The target was uL23, a protein of the large ribosomal subunit from Rickettsia rickettsii. Its binding site combined an N-terminal helical segment, a positively charged strand and a hydrophobic patch reaching toward the C terminus.

Target sequence: MSAYKYYDLIRKPIITEKTTTLSEQNKYAFYVDKFAEKLTLKKAIEEIFKVKVKKVNILNVKGKKKRFKGIIGTQINRKKAIVTLEKDHNIDFAGGIK

Starting antibody Fv: VH: QVQLQESGPGLVKPSETLSLTCTVSGFSVSDDIWHWVRQAPGKGLEWLGVIYSDGETDYNTPFTSRLTISVDTSKNQFSLKLSSVTAADTAVYYCARRDDGYFDHWGQGTLVTVSS VL: EIVLTQSPDFQSVTPKEKVTITCRASQSVYKILHWYQQKPDQSPKLLIKHVSELLSGIPSRFSGSGSGTDFTLTINSLEAEDAATYYCQQGLFDLATFGQGTKLEIK

In silico complex, binder last:
């Protein structure tokens, strides 16, 4: 049993028309924890989905600026990961990616 | 050690806003992932939403227009506001800590009745 | 969105019998499936995480199995104190969905 919190590193899959196209290239997109790193994300994906990861690309998506009771603050910064799996591995999300 | 306690009014009128606070003891609210879950009388558990340590929130789809979850780090609390309530919102409301994908700590729950 | 369907909804059981509760997910949740016990007027209590990992302090008569869409909670020799409602919960990503619950009563 792993003591590391892998299931908190992967927040949710990004399922859109664009990311559905990525699955044809064996690539999968996720929103991830703000402090996630490539190596820990690779381990988390491999442990959670029982697959082998070829590489992980991390993208920082600028957060929306929101007025918070008259003060401008950053609502959230999102971190995205594009995970490429090794050949013959795949991930089947909730009902499949159409 | 880690304790969660819900507080707030037990009675709310229809169309008003239900407001609850969860006080966290033995742990910093800014370091973990916090959830709200409810249970209507005689019914099962229903997940409402989450707030992460970075302030990002995600809400169960039926509640996205009515639910707000927030954190007050100075009081070590996180809160729920559910607007435009009806009798269907009558439930026991739990706050919970998420650890590695599951809820390992729960508050004792507080009953909120929506009644005119 | 993932729906968890438990079976049965209710079961009247005799002490020392084996009890099996099932949880079926509408889509694969891999092994991100957890079991809770809830007694009347109490908060849920985590029993089993990640399908089969028994929490410290939980009696060994509880066990879990399954993967993907079909999961089972087993109580191998029911004790009187096991009368409760049991819930499965999926934790795939940040979403949490609970099954409708299975109530066990002693008869």
């Amino acid at each position: 049993m792993s003591a590391y919190k892998y299931y908190d590193l992967i927040r949710k899959p990004i399922i859109t028309e664009k990311t559905t196209t990525l699955s044809e290239q064996n690539k999968y997109a996720f929103y991830v924890d703000k402090f996630a790193e490539k190596l820990t994300l690779k381990k988390a994906i491999e442990e959670i989905f029982k697959v082998k990861v070829k590489k992980v690309n991390i993208l920082n998506v600028k957060g929306k600026k929101k007025r918070f009771k008259g003060i401008i603050g950053t609502q959230i910064n999102r971190k995205k990961a594009i995970v490429t799996l090794e050949k013959d591995h795949n991930i089947d999300f909730a009902g499949g990616i159409k | 050690q880690v304790q969660l306690q819900e507080s707030g009014p037990g009675l709310v009128k229809p169309s008003e806003t239900l407001s609850l606070t969860c006080t966290v003891s033995g742990f910093s609210v800014s370091d973990d992932i916090w959830h709200w879950v409810r249970q209507a009388p005689g019914k099962g558990l229903e997940w409402l939403g989450v707030i992460y340590s970075d302030g990002e929130t995600d809400y169960n789809t039926p509640f996205t227009s009515r639910l707000t979850i927030s954190v007050d780090t100075s009081k070590n609390q996180f809160s729920l506001k559910l607007s435009s309530v009806t009798a269907a919102d009558t439930a026991v409301y739990y706050c919970a800590r998420r650890d590695d994908g599951y809820f390992d700590h729960w508050g004792q729950g507080t009953l909120v009745t929506v009644s005119s | 969105e993932i729906v968890l369907t438990q079976s049965p909804d209710f079961q009247s059981v005799t002490p020392k019998e084996k009890v099996t509760i099932t949880c079926r997910a509408s889509q694969s949740v891999y092994k991100i499936l957890h079991w809770y016990q809830q007694k009347p007027d109490q908060s849920p209590k985590l029993l089993i995480k990640h399908v089969s990992e028994l929490l410290s302090g939980i009696p060994s008569r509880f066990s879990g199995s399954g993967s993907g869409t079909d999961f089972t909670l087993t109580i191998n020799s029911l004790e009187a104190e096991d009368a409760a409602t049991y819930y499965c919960q999926q934790g795939l990503f940040d979403l949490a969905t609970f099954g409708q619950g299975t109530k066990l009563e002693i008869k």

All structures and outcomes here were model predictions, and experiments might tell a different story. Numbering is sequential along each chain. Antibody residues are marked VH or VL, and unmarked residues belong to the target. Each variant was built on the best design so far, called the parent.

The first variant swapped R to K at position 98 and G to K at position 101, both in VH. The arginine had formed a salt bridge with D8 and hydrogen-bonded to the Y7 backbone, while the glycine backbone bonded to D8. Predicted affinity decreased. VH K101 added backbone contacts at I10 and R11, but VH K98 only grazed D8, the pose shifted and the salt bridges to K5 disappeared. Those losses probably outweighed the gains.

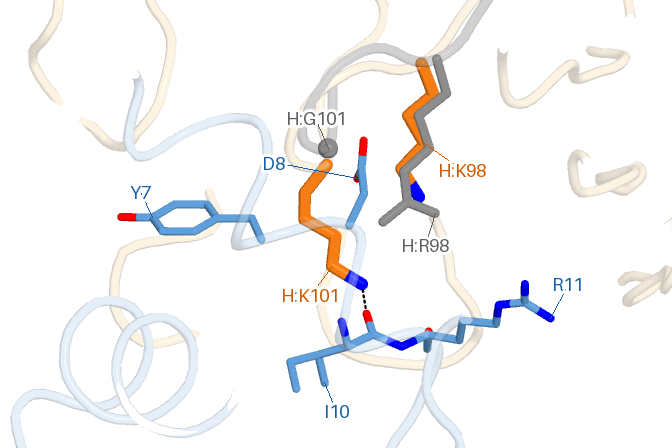
VH R to K at 98 and G to K at 101 near Y7, D8 and R11, with old side chains gray, new ones orange and target residues blue. The close-ups each come from a single predicted structure, whose polar contacts are dashed; some don't hold up in repeat predictions, and the text doesn't count them.

Next came H to V at position 50 of VL, where histidine rested against Y7. Predicted affinity held steady, and the parent stayed. Valine also met Y7, suggesting that this contact did not require a ring.

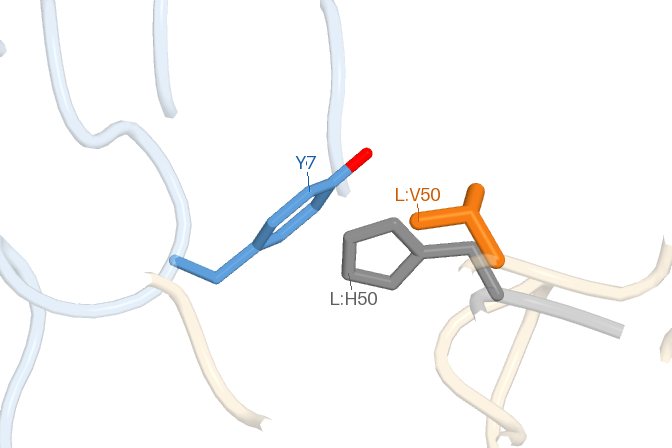
VL H to V at 50, beside Y7.

D to I at VH position 100 was paired with I to V at VL position 32. Both old residues touched Y7, and the aspartate hydrogen-bonded to the Y6 and Y7 backbone. The variant was far less likely to bind, by the model, which could not place it reliably. Isoleucine cannot make side-chain hydrogen bonds and valine has less reach, so either swap could have contributed.

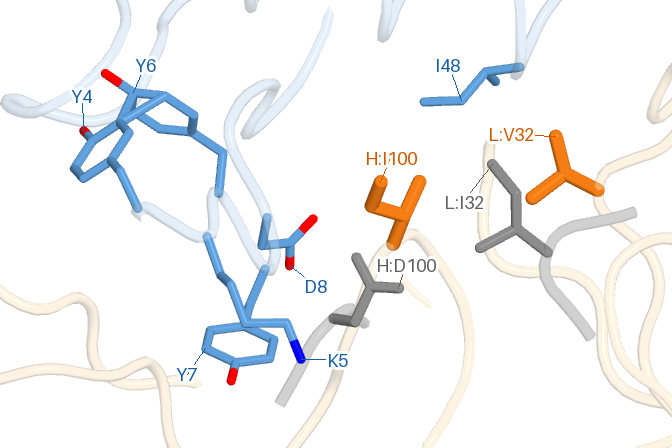
VH D to I at 100 and VL I to V at 32, with Y4 through D8 and I48.

In VL, L to Q at position 55 accompanied D to E at position 94. The leucine had no lasting contact, while the aspartate paired backbone to backbone with R11. Binding was predicted to stay similar. The longer glutamate added a salt bridge to K12, perhaps offset by the loss of one between VH D32 and K5.

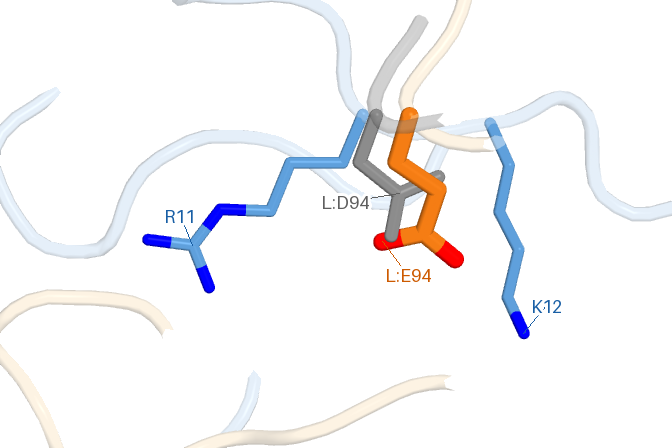
VL D to E at 94, near R11 and K12.

Another variant swapped E to D at position 56 and G to S at position 101 of VH. The glutamate had bridged R11 and R78, and the glycine had bonded to D8. The pair was expected to reduce affinity sharply. No trustworthy arrangement of the complex emerged, so contacts could not explain why.

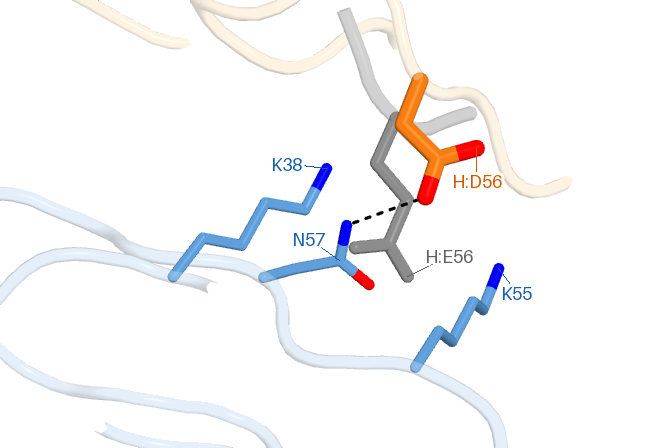
VH E to D at 56, with the parent overlaid on the new pose near K38, K55 and N57.

Y to D at position 52 and E to Q at position 56 changed two VH neighbors of R11, the latter also paired with R78. Predicted affinity hardly moved. In a shifted pose, VH D52 formed a salt bridge with R11 and VH Q56 hydrogen-bonded to R78 and Q75. The relocated negative charge may have done much the same job.

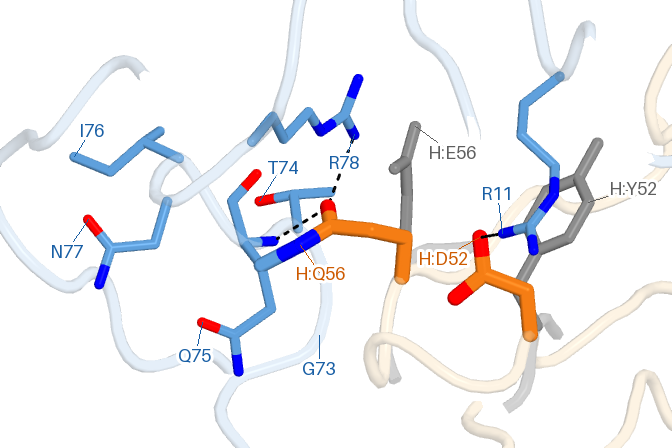
VH Y to D at 52 and E to Q at 56, near R11, Q75 and R78.

D to H at VH position 99 came with D to Q at VL position 94. The VH aspartate had paired with K5 but sat near the negative D8, and the VL aspartate lay along R11. This variant was expected to be a stronger binder and became the parent. Histidine still touched K5, while glutamine kept the R11 contacts and reached the D8 backbone. Reduced repulsion, the new hydrogen bond or both may have helped.

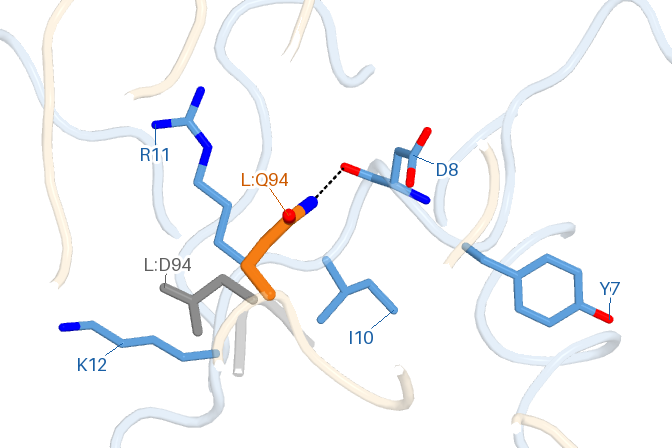
VL D to Q at 94, near D8, I10 and R11.

The following variant swapped G to M at VH position 55, which skimmed I76, and Q to G at VL position 27, which bonded to the A94 backbone. The model expected comparable affinity. Methionine settled against I76 as glycine largely let go of A94, plausibly an even trade.

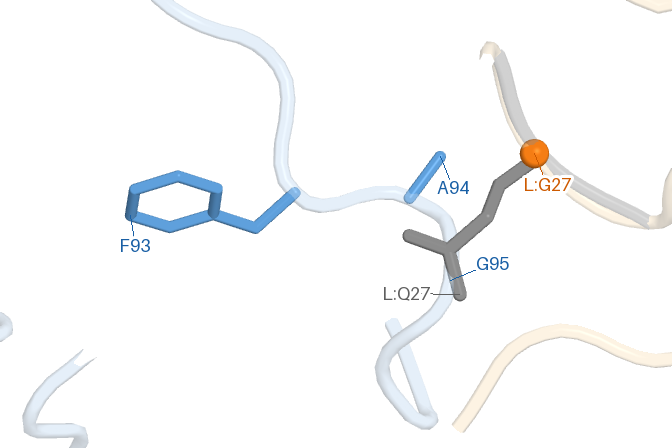
VL Q to G at 27, beside A94 and G95.

D to A at VH position 54 was combined with Q to E at VL position 27. The aspartate had paired with R11 and touched K34, and the glutamine had held A94. Predicted binding was essentially unchanged. Alanine met K34 and F35, and glutamate bonded to the A94 and G95 backbone. VH E56 switched from R78 to R11, possibly covering for the missing acid.

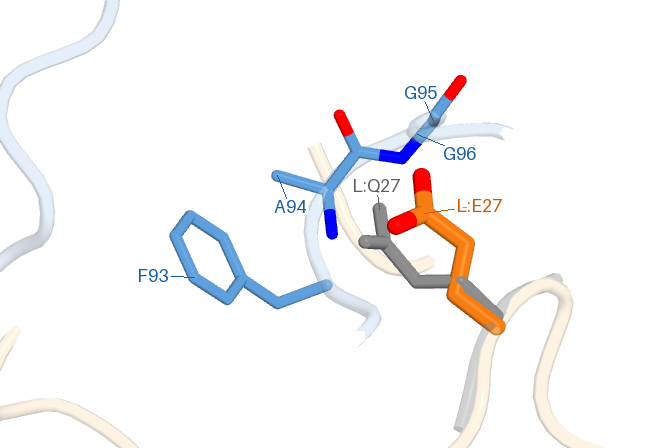
VL Q to E at 27, with F93 through G96.

Then came D to N at VH position 100, beside Y7 and D8, and Q to S at VL position 94, which bonded to D8 and R11. The swaps were predicted to strengthen binding slightly, and both were carried forward. Asparagine preserved the aspartate's contacts without its charge, while serine kept R11 but lost D8. Less repulsion from D8 was a plausible reason, though neither swap was tested alone.

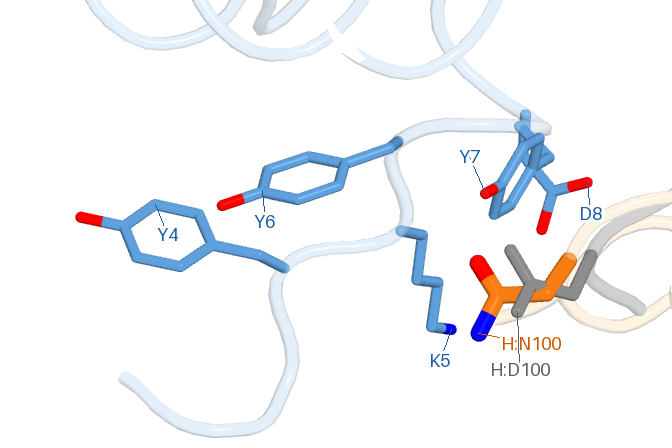
VH D to N at 100, alongside Y4 through D8.

Two VL swaps followed, Q to M at position 27 and Y to M at position 30. Glutamine had bonded to the A94 backbone, and tyrosine to that of D92 while leaning on F49. Predicted affinity fell. The methionines made nonpolar contacts, including F93 and F49, but these apparently could not replace the hydrogen bonds.

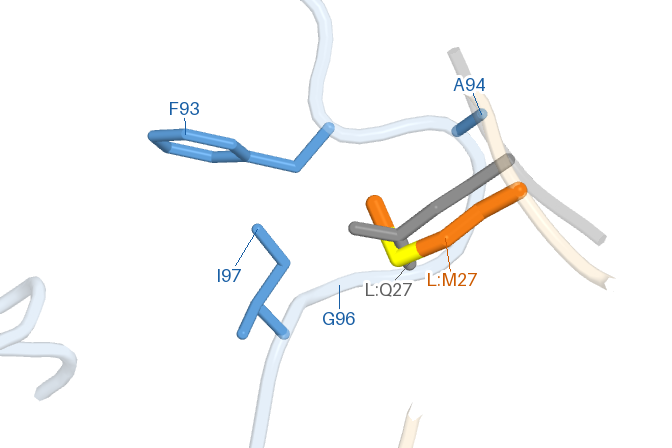
VL Q to M at 27, near F93, A94, G96 and I97.

Also in VL, H to W at position 50, against Y7, was joined by S to E at position 94, against R11. The result was expected to be a much weaker binder. Both contacts survived and glutamate reached K12, but VH lost contacts with K34 and R78. Since glutamate had been tolerated here earlier, the bulky tryptophan was the likelier cause.

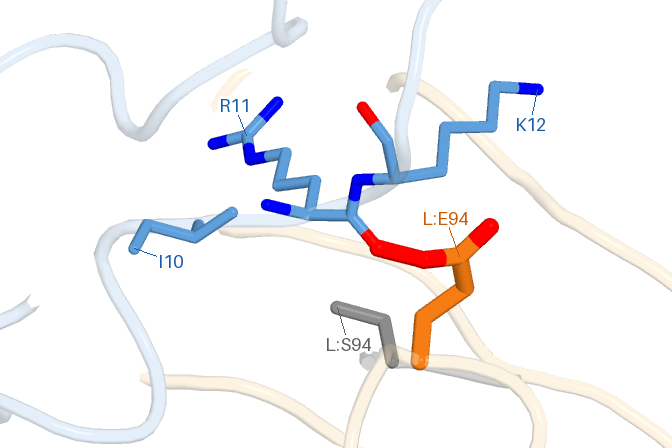
VL S to E at 94, beside I10, R11 and K12.

In VH, I to Y at position 33 and E to V at position 56 replaced an isoleucine touching D8 and a glutamate touching I76 and R78. Predicted affinity stayed level. Tyrosine added a hydrogen bond to the target's D33, perhaps compensating for valine's faint contacts and the lost salt bridge between VH R98 and D8.

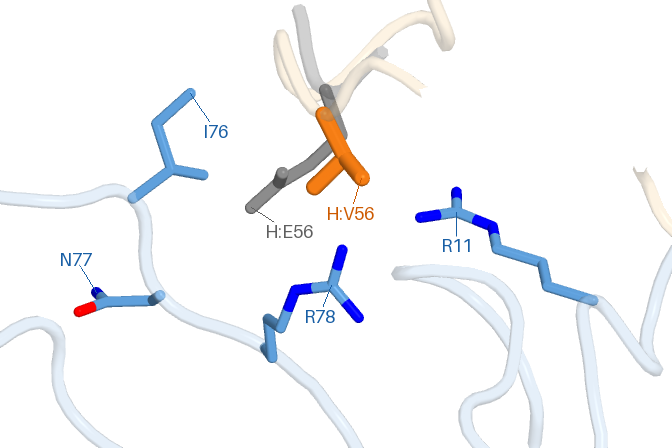
VH E to V at 56, near R11, I76 and R78.

H to Y at VH position 99 changed a residue that only brushed K5 and D8. The swap was expected to enhance affinity slightly, and this variant became the parent. Tyrosine lay against K5 and hydrogen-bonded to the S2 backbone, while VH R98 and VH N100 gained contacts too. Its longer reach probably helped seat the loop.

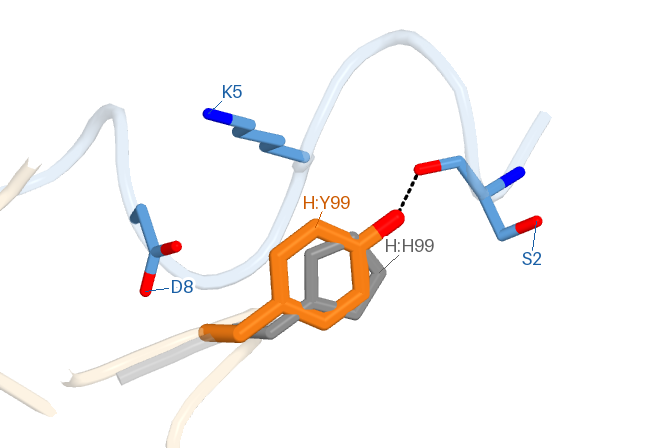
VH H to Y at 99, with S2, K5 and D8.

Y to F at position 52 and G to L at position 55 altered VH residues lying against R11 and loosely near I76, respectively. The model saw little difference in binding. Phenylalanine kept the R11 contact, suggesting that the hydroxyl was dispensable, and leucine gained no firmer hold on I76.

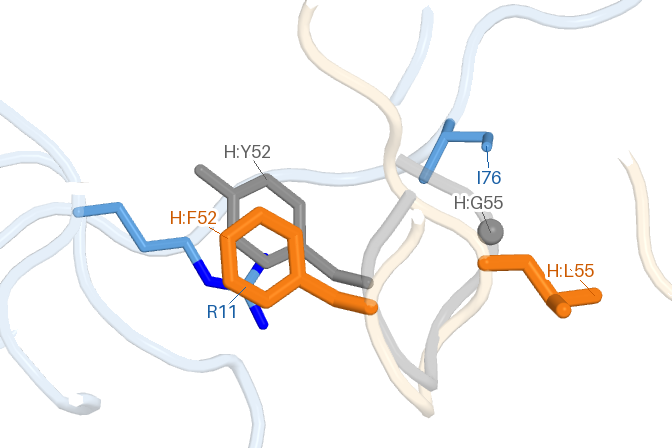
VH Y to F at 52 and G to L at 55, near R11 and I76.

G to L at VH position 55, near I76, was also paired with E to D at VH position 56, which bridged R11 and R78. Predicted affinity was again similar. Leucine found no stable partner, and aspartate kept both salt bridges. This hinted that serine at VH position 101 had driven the earlier sharp drop, although the parent differed.

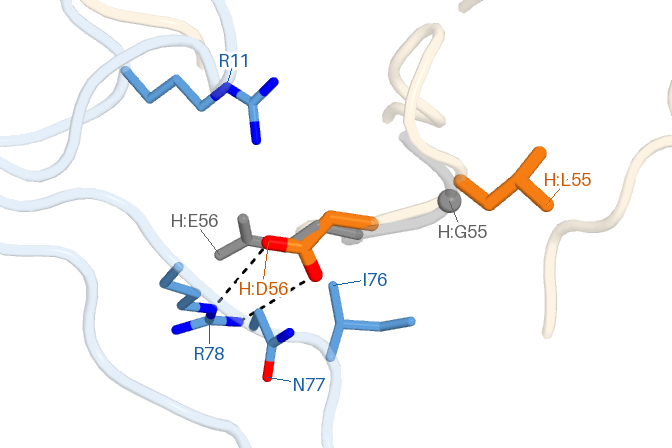
VH G to L at 55 and E to D at 56, near R11, I76 and R78.

D to N at VH position 54 arrived with G to Q at VL position 91. The aspartate had engaged R11 and K34, and the glycine had just reached Y7. Together the swaps were predicted to weaken binding. Asparagine hydrogen-bonded to R11 and N77, glutamine made no lasting contact, and VH E56 lost R78. Because alanine had been tolerated at VH position 54, lost charge alone seemed an insufficient explanation, and added bulk at VL position 91 may have mattered.

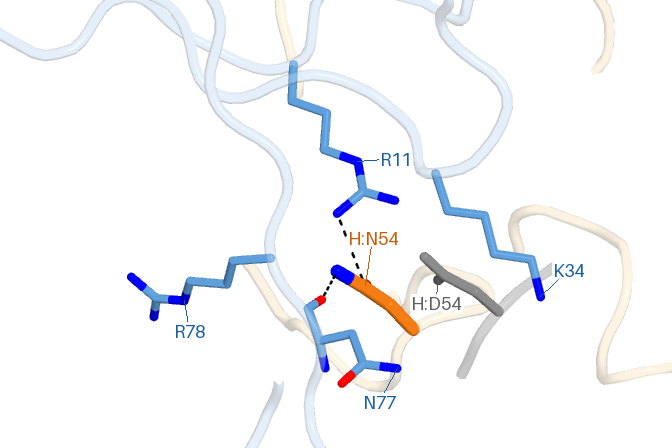
VH D to N at 54, among R11, K34, N77 and R78.

D to F at VH position 54, beside R11 and K34, accompanied Q to S at VL position 27, beside A94 and G95. Expected affinity remained about the same. Serine kept the glutamine's contacts, while phenylalanine lay against K34 and F35, perhaps making up for the lost salt bridge.

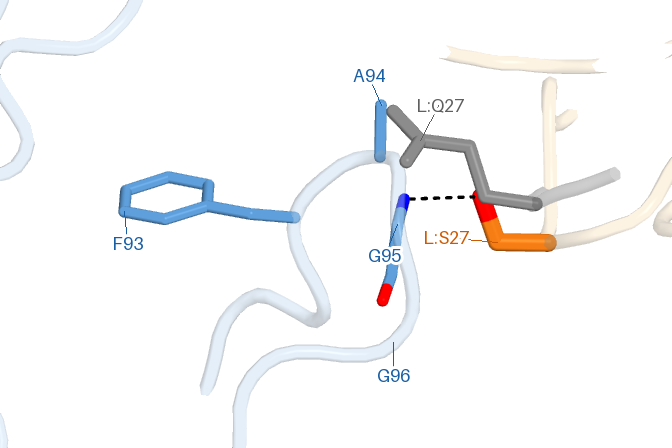
VL Q to S at 27, with F93 through G96.

Q to H at position 27 and S to Q at position 94 changed VL residues that bonded to the backbones of G95 and R11, respectively. By the model, this variant was less likely to bind. Histidine touched only A94, and glutamine kept the backbone pairing with R11 but lost serine's additional hydrogen bond. VH E56 also lost its salt bridges. Glutamine at VL position 94 had featured in an earlier gain, so the histidine or the changed surroundings may have been responsible.

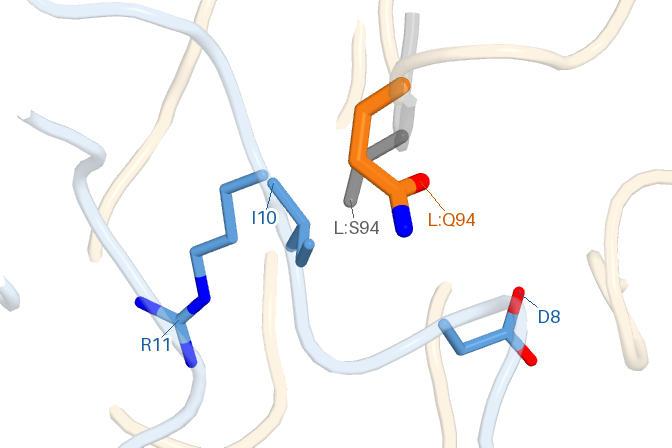
VL S to Q at 94, near D8, I10 and R11.

The best design overall carried D to Y at VH position 99, D to N at VH position 100 and D to S at VL position 94. It was expected to be a far stronger binder than the starting Fv, and its interface was modelled with confidence.

Final sequence: VH: QVQLQESGPGLVKPSETLSLTCTVSGFSVSDDIWHWVRQAPGKGLEWLGVIYSDGETDYNTPFTSRLTISVDTSKNQFSLKLSSVTAADTAVYYCARRYNGYFDHWGQGTLVTVSS VL: EIVLTQSPDFQSVTPKEKVTITCRASQSVYKILHWYQQKPDQSPKLLIKHVSELLSGIPSRFSGSGSGTDFTLTINSLEAEDAATYYCQQGLFSLATFGQGTKLEIK

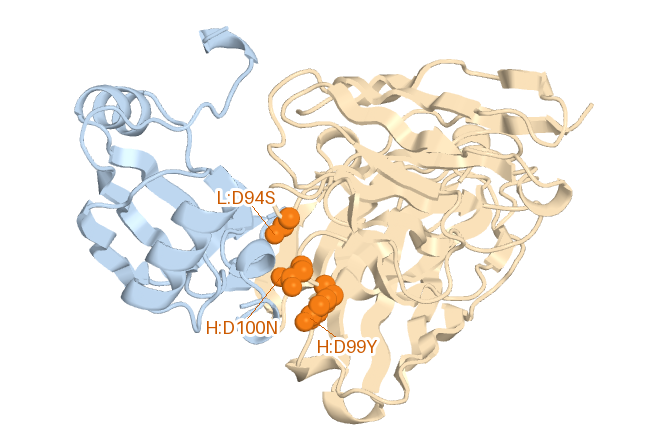
The final complex, with the target pale blue, the binder pale orange and side chains that differ from the start as orange spheres.

For this target, the predictions favored neutral hydrogen-bonding side chains over acids near D8, namely tyrosine at VH position 99 and asparagine at VH position 100, flanked by VH R98 and VH G101. Acids suited VH positions 54, 56 and 58, facing R11, R78 and K12, although the first two were replaceable. In VL, the favored design had a small polar residue at position 94 along the R11 backbone and tyrosine at position 30 against F49. VL F93, never varied, sat among I10, P13, F30, F49 and the target's own F93.

The predictions argued against replacing the glycines at VH position 101 and VL position 91, putting a hydrophobic residue at VH position 100, or enlarging VL position 50 to tryptophan. Each of those cautions came from paired swaps and remained an inference.